Side-chain changes in a minibinder against a thioredoxin domain-containing protein

The target is a thioredoxin domain-containing protein from Alphaproteobacteria.

Target sequence: MRRRAFIGLLAAALPLAAARAADQVWHDVDVTGTSPSLDFVMQGTPFGQTRTQFDYRGFVTMMYLGYTFCPDVCPLTMQNVAAALAKTGKAAKHIRFLFVTVDPNRDTIPVLKAYVAGFGPEFVGLRGTPDQLAALAKRFHLAYSVSPSSDPAKYEVTHSSAIYVFDRVGNARLLVPSMASQKPDIDGLAADLVRLTTERPEGWFGWLRSLV

Starting binder sequence: SLDDFSPEQREVLRRVAAAAAGPDGRRLLLQILIVAARLGLLSPRQKRRIRDALSPEDYREYRERVAPSDDPDPRGDFEAAGDVLIDLYAAVRQ

Computed backbone of the complex, before any changes:
Amino acid sequence: MRRRAFIGLLAAALPLAAARAADQVWHDVDVTGTSPSLDFVMQGTPFGQTRTQFDYRGFVTMMYLGYTFCPDVCPLTMQNVAAALAKTGKAAKHIRFLFVTVDPNRDTIPVLKAYVAGFGPEFVGLRGTPDQLAALAKRFHLAYSVSPSSDPAKYEVTHSSAIYVFDRVGNARLLVPSMASQKPDIDGLAADLVRLTTERPEGWFGWLRSLV
Amino acid sequence: SLDDFSPEQREVLRRVAAAAAGPDGRRLLLQILIVAARLGLLSPRQKRRIRDALSPEDYREYRERVAPSDDPDPRGDFEAAGDVLIDLYAAVRQ
């Protein structure tokens, strides 16, 4: 046996092993089996229609808590998610982004509609009652608070920057690190979203069972 | 046709059929077909069956809620289930 044949076999094995490892590793944080499924009742853009998790079955769905008066973090997050969606190509038609306002007093349905329309067709604004918002935040361990002001129109809101990603049957799969950082992983998010859109739904009979 | 299904799959389909006989059965089956279409589980033949079987109102909702250019990638283990679900809708509509 020639020395080059052994080296060639080892080299071929190394690239294959690396490719398999990369295919099994998510760029975002894998939360499969540790986070609850998507569950909510809210009003959605553009007309305030009642929306639930069932409206998003069949879509890879992202969920983010924010508000339109946020000066920097929310618009930067939304811009970078939109950039990631642009990189998904035709897979984007199977992806939705839920912008859930934590400030329903200022973020009316018309305000949310105008805001999300600037980022792309995948973006949906959601507005709930205080109880509906609290239930969602509690379910996903997301925090937000309102800082009072002497001017009632100028109060500030703090909120979690986390983005949850749900697969096409509604199971929580990923937690996306801040997309408002100095070097957000736009390519990694796009790759993870495409991967989720191409997964065969192994739990589709389980999903049918849950409906009955 | 039942030989194509595991015992667990048969149980799920039996429960779906029982629920379909109830007062909201047509709505339930429509929602199931919409999600199956979104997931790419329906063949072109099954999509044509859906167009023919659904009422005009239900087909309008189906079209509006399904992404219109999805390439199908039907799974063998779901293809038989898809036909059962369409048959159930047609039976309940009558």

All structures and binding changes described here are computational predictions, not observations.

1. The first trial makes R15I/F78Q in the starting binder. R15, in helix 1, lies against target V212 near the like-charged R209, and loop residue F78 rests on target W204. Computationally, this variant binds more favorably, and it becomes the parent sequence. I15 keeps the V212 contact, while Q78 meets G203 and W204 and hydrogen-bonds to the latter through the backbone. Relief of charge repulsion may help, although the two changes cannot be separated.

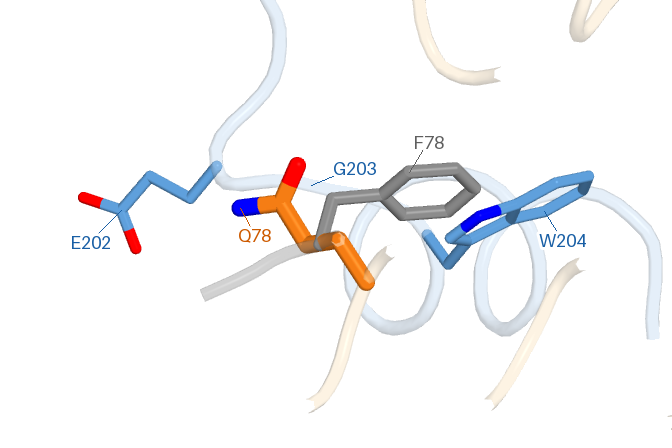
F78Q near target E202, G203 and W204, with the old side chain in gray, the new in orange and the target's residues in blue. These views use one predicted model apiece and draw its polar contacts as dashes; the description keeps to bonds found in a majority of the models.

2. D70E lengthens an acidic loop residue that only grazes target K90 and K93. Where this change is made, predicted affinity slips, and the parent sequence stands. E70 brushes the same lysines and H94, and binder L41 loses its backbone hydrogen bond to target W204. The longer side chain may unsettle the loop without securing a salt bridge.

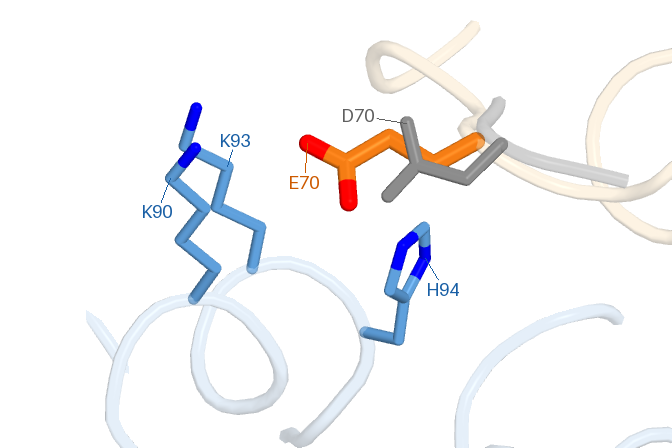
D70E beside target K90, K93 and H94.

3. V35A shrinks a helix 2 residue that touches target F54, R57 and W207. It would seem that V35A leaves predicted affinity higher, and it is carried forward. A35 retains R57 and W207, and binder R65 gains contact with target D55. A methyl group probably lets the helix sit more comfortably against the target.

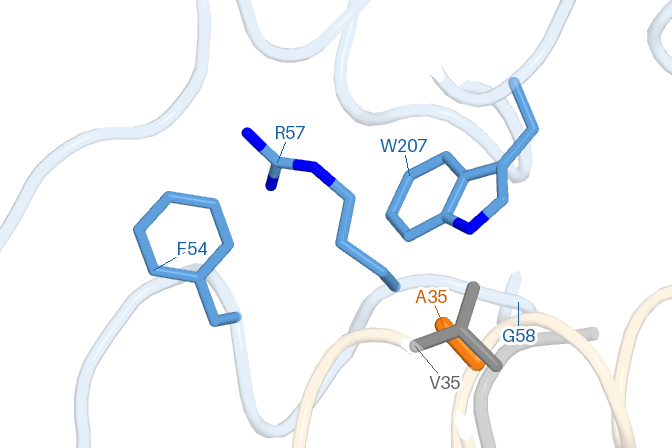
V35A among target F54, R57, G58 and W207.

4. Q31E/L42M alters Q31 in helix 2, which touches target F54 and hydrogen-bonds to D55, and loop residue L42, which lies on target W204. Computationally, this binder performs comparably to the parent sequence, which is retained. M42 stays on W204 and E31 on F54, but the hydrogen bond gives way to a like-charge approach to D55. Any cost appears small or offset.

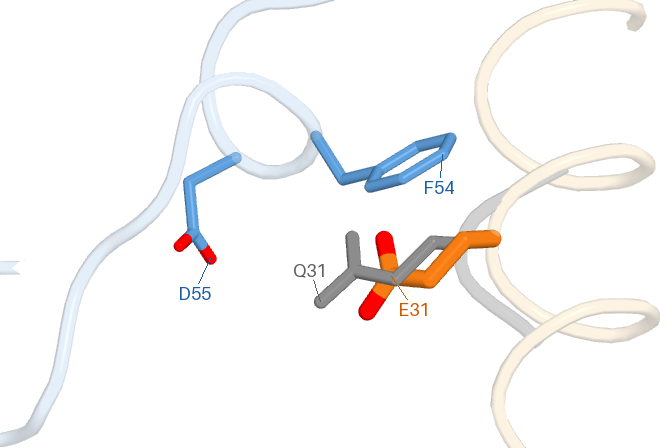
Q31E beside target F54 and D55.

5. R27Y/L42W/D77F/L85G replaces R27 in helix 2, salt-bridged to target D55 near R51; L42 and helix 5 residue L85, both on target W204; and D77, a loop residue without steady contact. With these changes, predicted affinity falls sharply, and the variant is discarded. It cannot be placed reliably on the target. Loss of the salt bridge, crowding at W204 and a helix-weakening glycine are all possible causes.

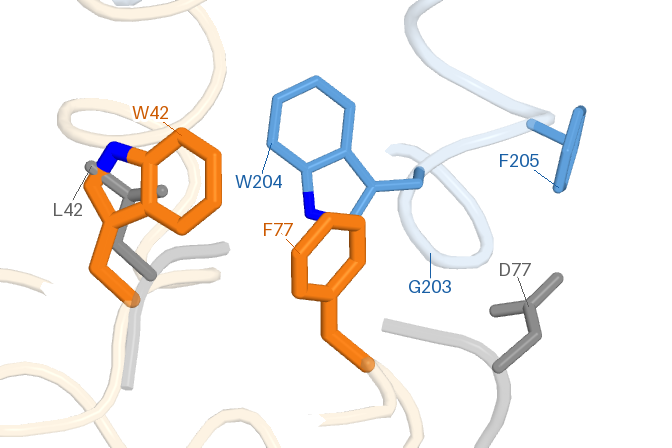
D77F and L42W laid onto the earlier design's pose, near target G203, W204 and F205.

6. A35I/P68E/P72D enlarges A35, which lies against target R57 and W207, and replaces loop prolines that skim target K93 and R200, respectively. The combination appears to leave predicted affinity lower and is not kept. I35 additionally reaches L211, E68 forms a backbone hydrogen bond with K93, and D72 makes no lasting contact. Binder I32 and L41 lose their backbone hydrogen bonds to target W207 and W204, suggesting that added bulk or a looser loop shifts the fit.

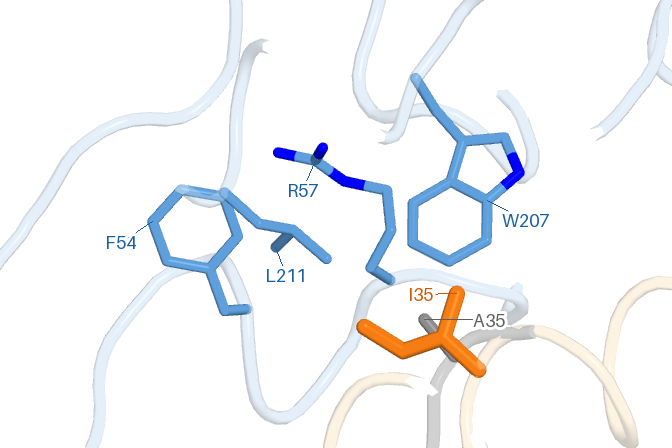
A35I among target F54, R57, W207 and L211.

7. I15M/Q31L/L42M changes I15 on target V212, Q31 at target F54 and D55, and L42 on target W204. Computationally, this binder compares favorably with the parent sequence and replaces it. The methionines keep their predecessors' partners, and L31 lies against F54 and D55 without the hydrogen bond. Binder L28 and I32 gain packing with target F54 and W207, so a better hydrophobic fit along helix 2 may contribute, though no single change can be credited.

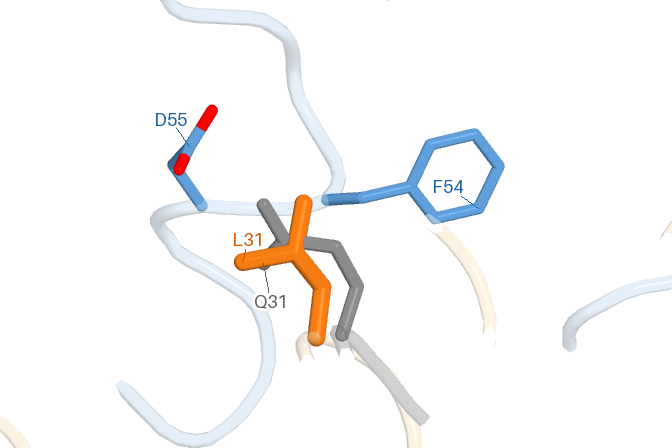
Q31L beside target F54 and D55.

8. L31E/V66A replaces L31, which touches target F54 and D55, and V66, a helix 4 residue without steady target contact. Where the pair is introduced, predicted affinity drops steeply, and the parent sequence is unchanged. E31 keeps only F54, A66 stays off the target, and salt bridges from binder E8 to target R209 and binder R27 to target D55 disappear. These losses may matter, but glutamate at 31 was tolerated in trial 4, so its charge alone is an insufficient explanation.

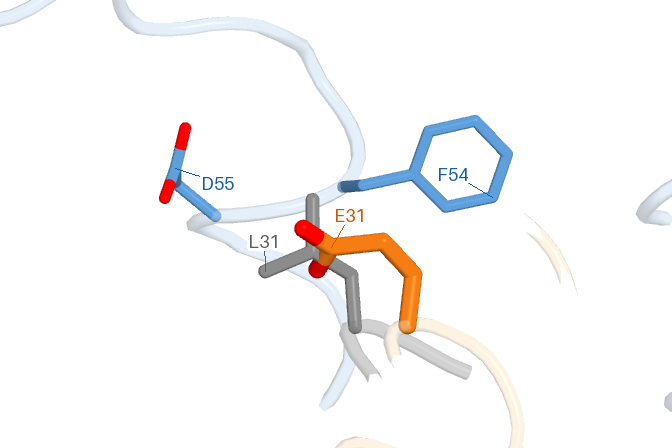
L31E near target F54 and D55.

9. L13F/P68Q/G82Y alters L13 in helix 1, which rests on target F205, together with P68 and helix 5 residue G82, which graze target K93 and W204, respectively. Predicted affinity comes out much lower, and the changes are dropped. F13 spreads across W204, F205 and L208, Q68 skims K93 and R96, and Y82 finds no stable partner. Helix 2 loses contacts with target F54, D55 and W207, as though the added bulk displaces it.

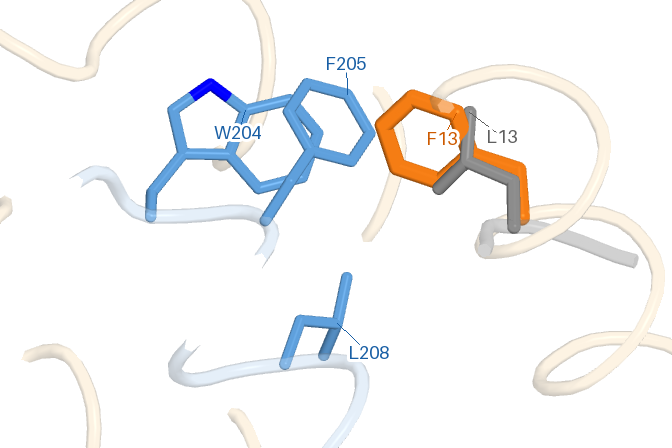
L13F among target W204, F205 and L208.

10. A35L places a larger side chain where A35 meets target R57 and W207. Computationally, this binder is far weaker than the parent sequence, which stands. L35 touches the same residues, while the salt bridges of binder E8 and R27 are lost. Since alanine also outperforms valine, and the isoleucine variant fared worse, space here appears tight.

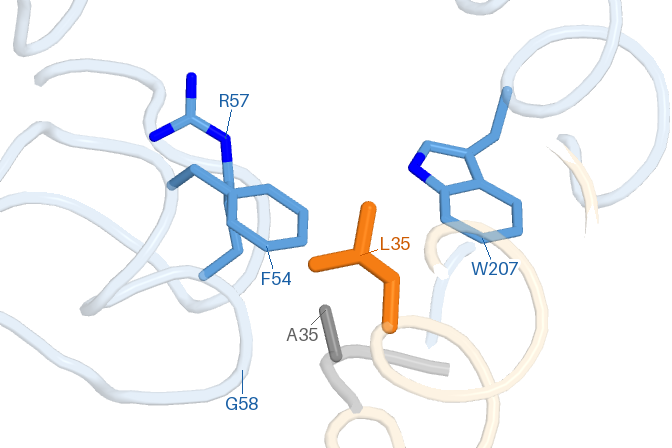
A35L among target F54, R57, G58 and W207.

11. L31Q/Q46K/R65Y changes L31 at target F54 and D55; Q46 in helix 3, which brushes target W204; and R65 in helix 4, which forms a salt bridge and a hydrogen bond with D55 near target R51. With this set, predicted affinity falls heavily, and it is rejected. Q31 keeps only F54, K46 loses touch with the target, and Y65 lies against R51 and hydrogen-bonds to it. That new bond may be a poor exchange for charge pairing with D55.

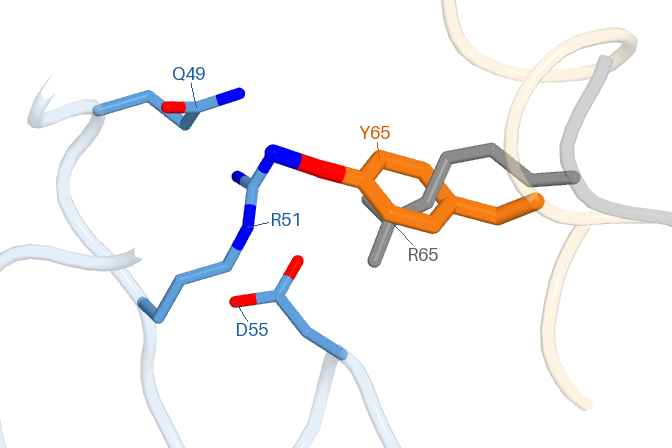
R65Y near target Q49, R51 and D55.

12. L39M/Q46R/R65A alters L39 in helix 2, nestled among target G58, R168, P201 and W207, along with Q46 beside target W204 and R65 at target D55. These changes appear to leave predicted affinity much lower and are not adopted. M39 preserves the leucine's contacts, but neither R46 nor A65 engages the target. Loss of the D55 salt bridge is again a plausible cause, although both this trial and the last also put a positive charge at 46.

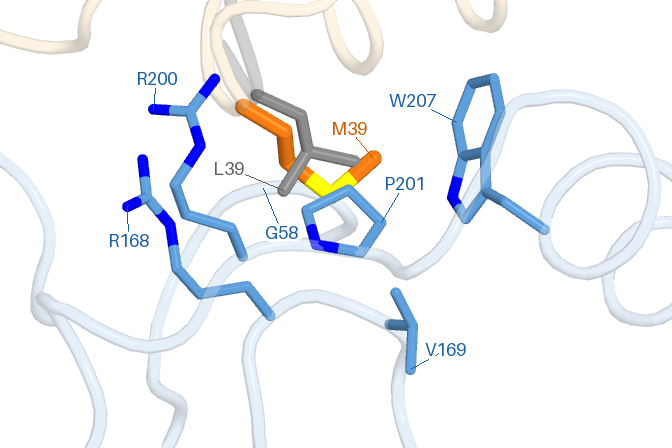
L39M among target G58, R168, V169, R200, P201 and W207.

13. M15I/L31E/I50L/V66A changes M15 on target V212, L31 at target F54 and D55, and I50 and V66 in helices 3 and 4, neither in steady contact with the target. Computationally, this variant binds more favorably and becomes the parent sequence. I15 keeps V212, E31 keeps F54, and L50 and A66 remain off the interface. Binder P68 gains target F59 and K93, and binder D70 forms a salt bridge with target R168. Given the large loss from L31E/V66A in trial 8, M15I, I50L or both evidently alter that pair's effect, perhaps through internal packing; the contacts do not settle how.

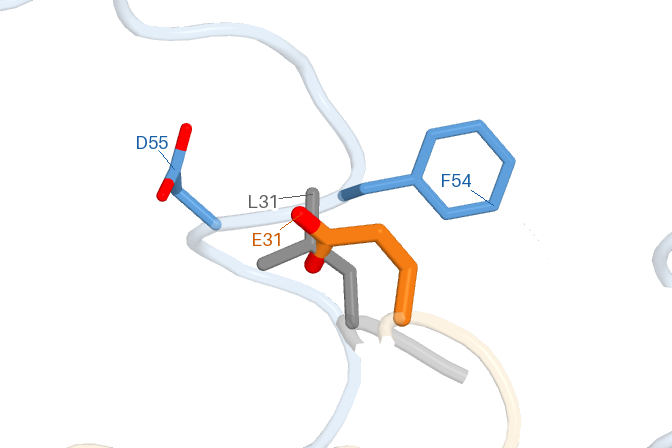
L31E shown with target F54 and D55.

14. G82A adds a methyl group in helix 5, where glycine lightly contacts target W204. Where this change is made, predicted affinity plunges, and the parent sequence stays. A82 has no steady target contact, and helix 2 loses interactions with target F54 and W207. Together with the tyrosine variant in trial 9, this suggests that the fit leaves no room for a side chain at 82.

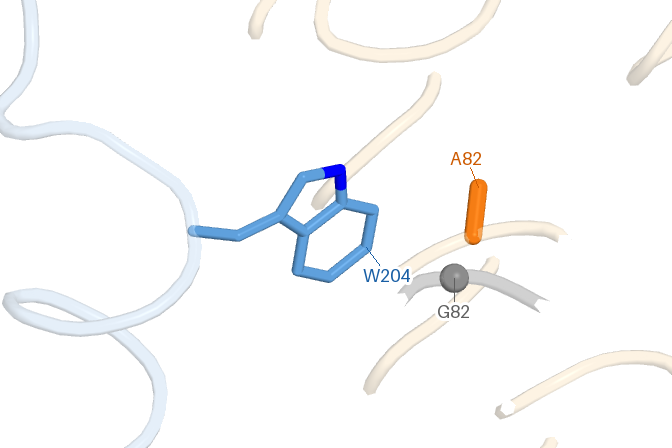
G82A beside target W204.

15. R38H/Q46T/D70W replaces R38 in helix 2, which hydrogen-bonds to the backbone of target D55 and R57 and also engages G58, F59 and R168. It also changes Q46, near target W204, and D70, which now hydrogen-bonds to target H94 and pairs with R168 and R200. Predicted affinity ends up far lower, and the variant is set aside. No dependable binding arrangement emerges. Histidine probably lacks arginine's reach, and tryptophan cannot form aspartate's salt bridges.

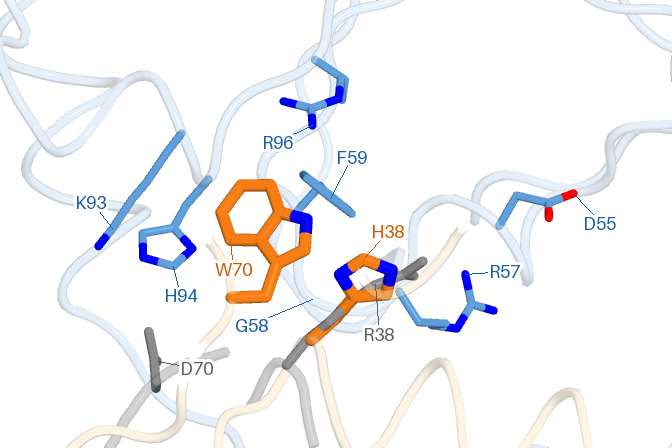
R38H and D70W near target D55, R57, G58, F59, K93, H94 and R96.

16. I32V/R38K/D77Y changes I32 in helix 2, which lies against target W207 and L211; R38, bonded to the target backbone at D55 and R57; and the noncontacting D77. Computationally, this binder compares very unfavorably with the parent sequence, which is kept. Its position on the target is uncertain. Lysine preserves the charge but lacks arginine's branched hydrogen-bonding group, a possible cause that cannot be separated from the other changes.

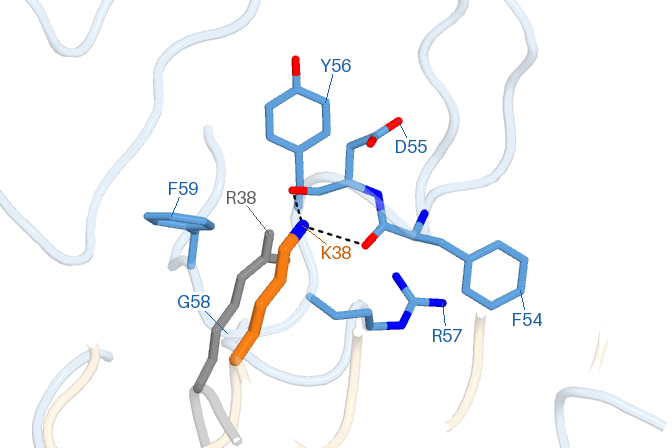
R38K near target F54, D55, Y56, R57, G58 and F59.

17. Q9W/E31Y/L39E alters Q9 in helix 1, on target F205; E31, on target F54; and L39, among target G58, R168, P201 and W207. With these changes, predicted affinity declines severely, and none is retained. The complex again cannot be modelled with confidence. Burying a carboxylate in the leucine's largely nonpolar site is probably costly, and the new aromatic rings may add crowding.

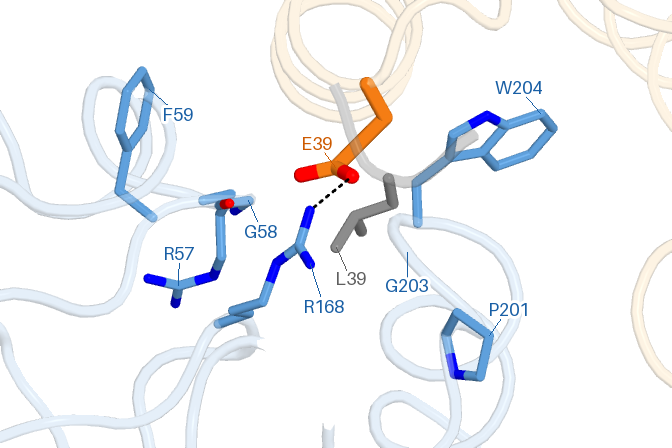
L39E among target R57, G58, F59, R168, P201, G203 and W204.

18. V12Y/L39M/D77Y changes V12 in helix 1, which rests on target F205 and L208, along with L39 beside target P201 and W207 and the noncontacting D77. This set appears to leave predicted affinity lower, and the parent sequence stands. M39 adds contact with V169 and a backbone hydrogen bond with R200, while Y77 stays off the target. Y12 shifts to R209 and V212, and the salt bridge from binder E8 to target R209 is lost, suggesting that tyrosine is too large for the valine's niche.

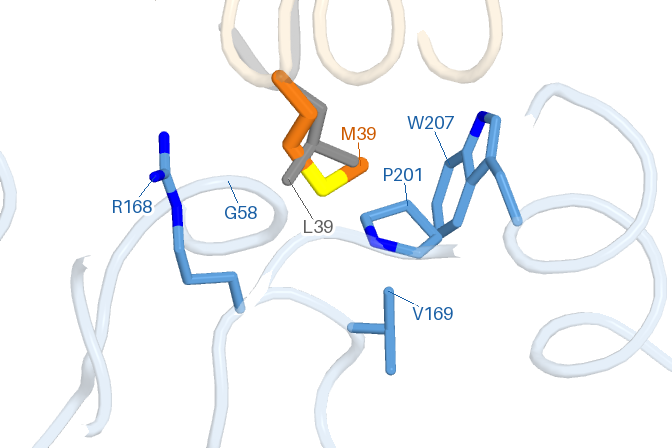
L39M among target G58, R168, V169, P201 and W207.

The best design comes from trial 13. It carries R15I/Q31E/V35A/L42M/I50L/V66A/F78Q relative to the start and is predicted to bind far better, through a confidently modelled interface.

Final binder sequence: SLDDFSPEQREVLRIVAAAAAGPDGRRLLLEILIAAARLGLMSPRQKRRLRDALSPEDYREYRERAAPSDDPDPRGDQEAAGDVLIDLYAAVRQ

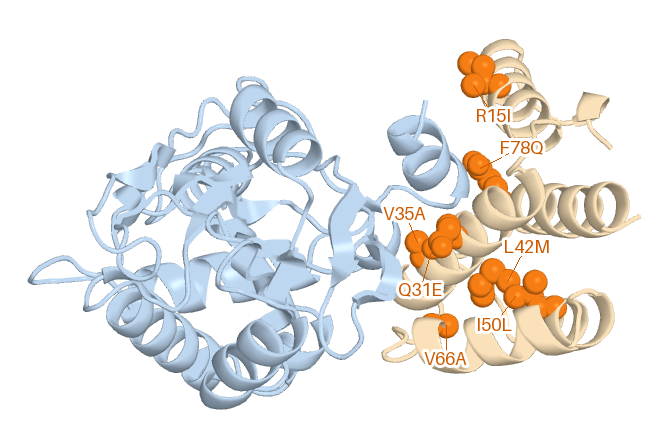
The final complex, with the target in pale blue, the binder in pale orange and side chains that differ from the start as orange spheres.

The predictions favor a close, mostly nonpolar fit around the target's helical W204, F205, W207, L208 and L211. Binder F5, V12, L13, I32, A36, L39, L41, M42, A81 and L85 supply it, with I15 covering target V212. The clearest preferences, each tested by a single change, are for alanine at binder position 35, glycine at 82 and aspartate over glutamate at 70.

Around this core, the predictions favor keeping binder R38 against the target backbone at D55 and R57, and pairing binder R65 with target D55, binder D70 with target R168 and R200, and binder E8 with target R209. The evidence for these is less direct, coming from modelled contacts and combined changes. Binder position 31, beside target F54, accepts glutamine, leucine or glutamate depending on the surrounding sequence. Added bulk at 35 or 82 is best avoided, and probably so are aromatic residues at 12 or 13 and a charge at 39.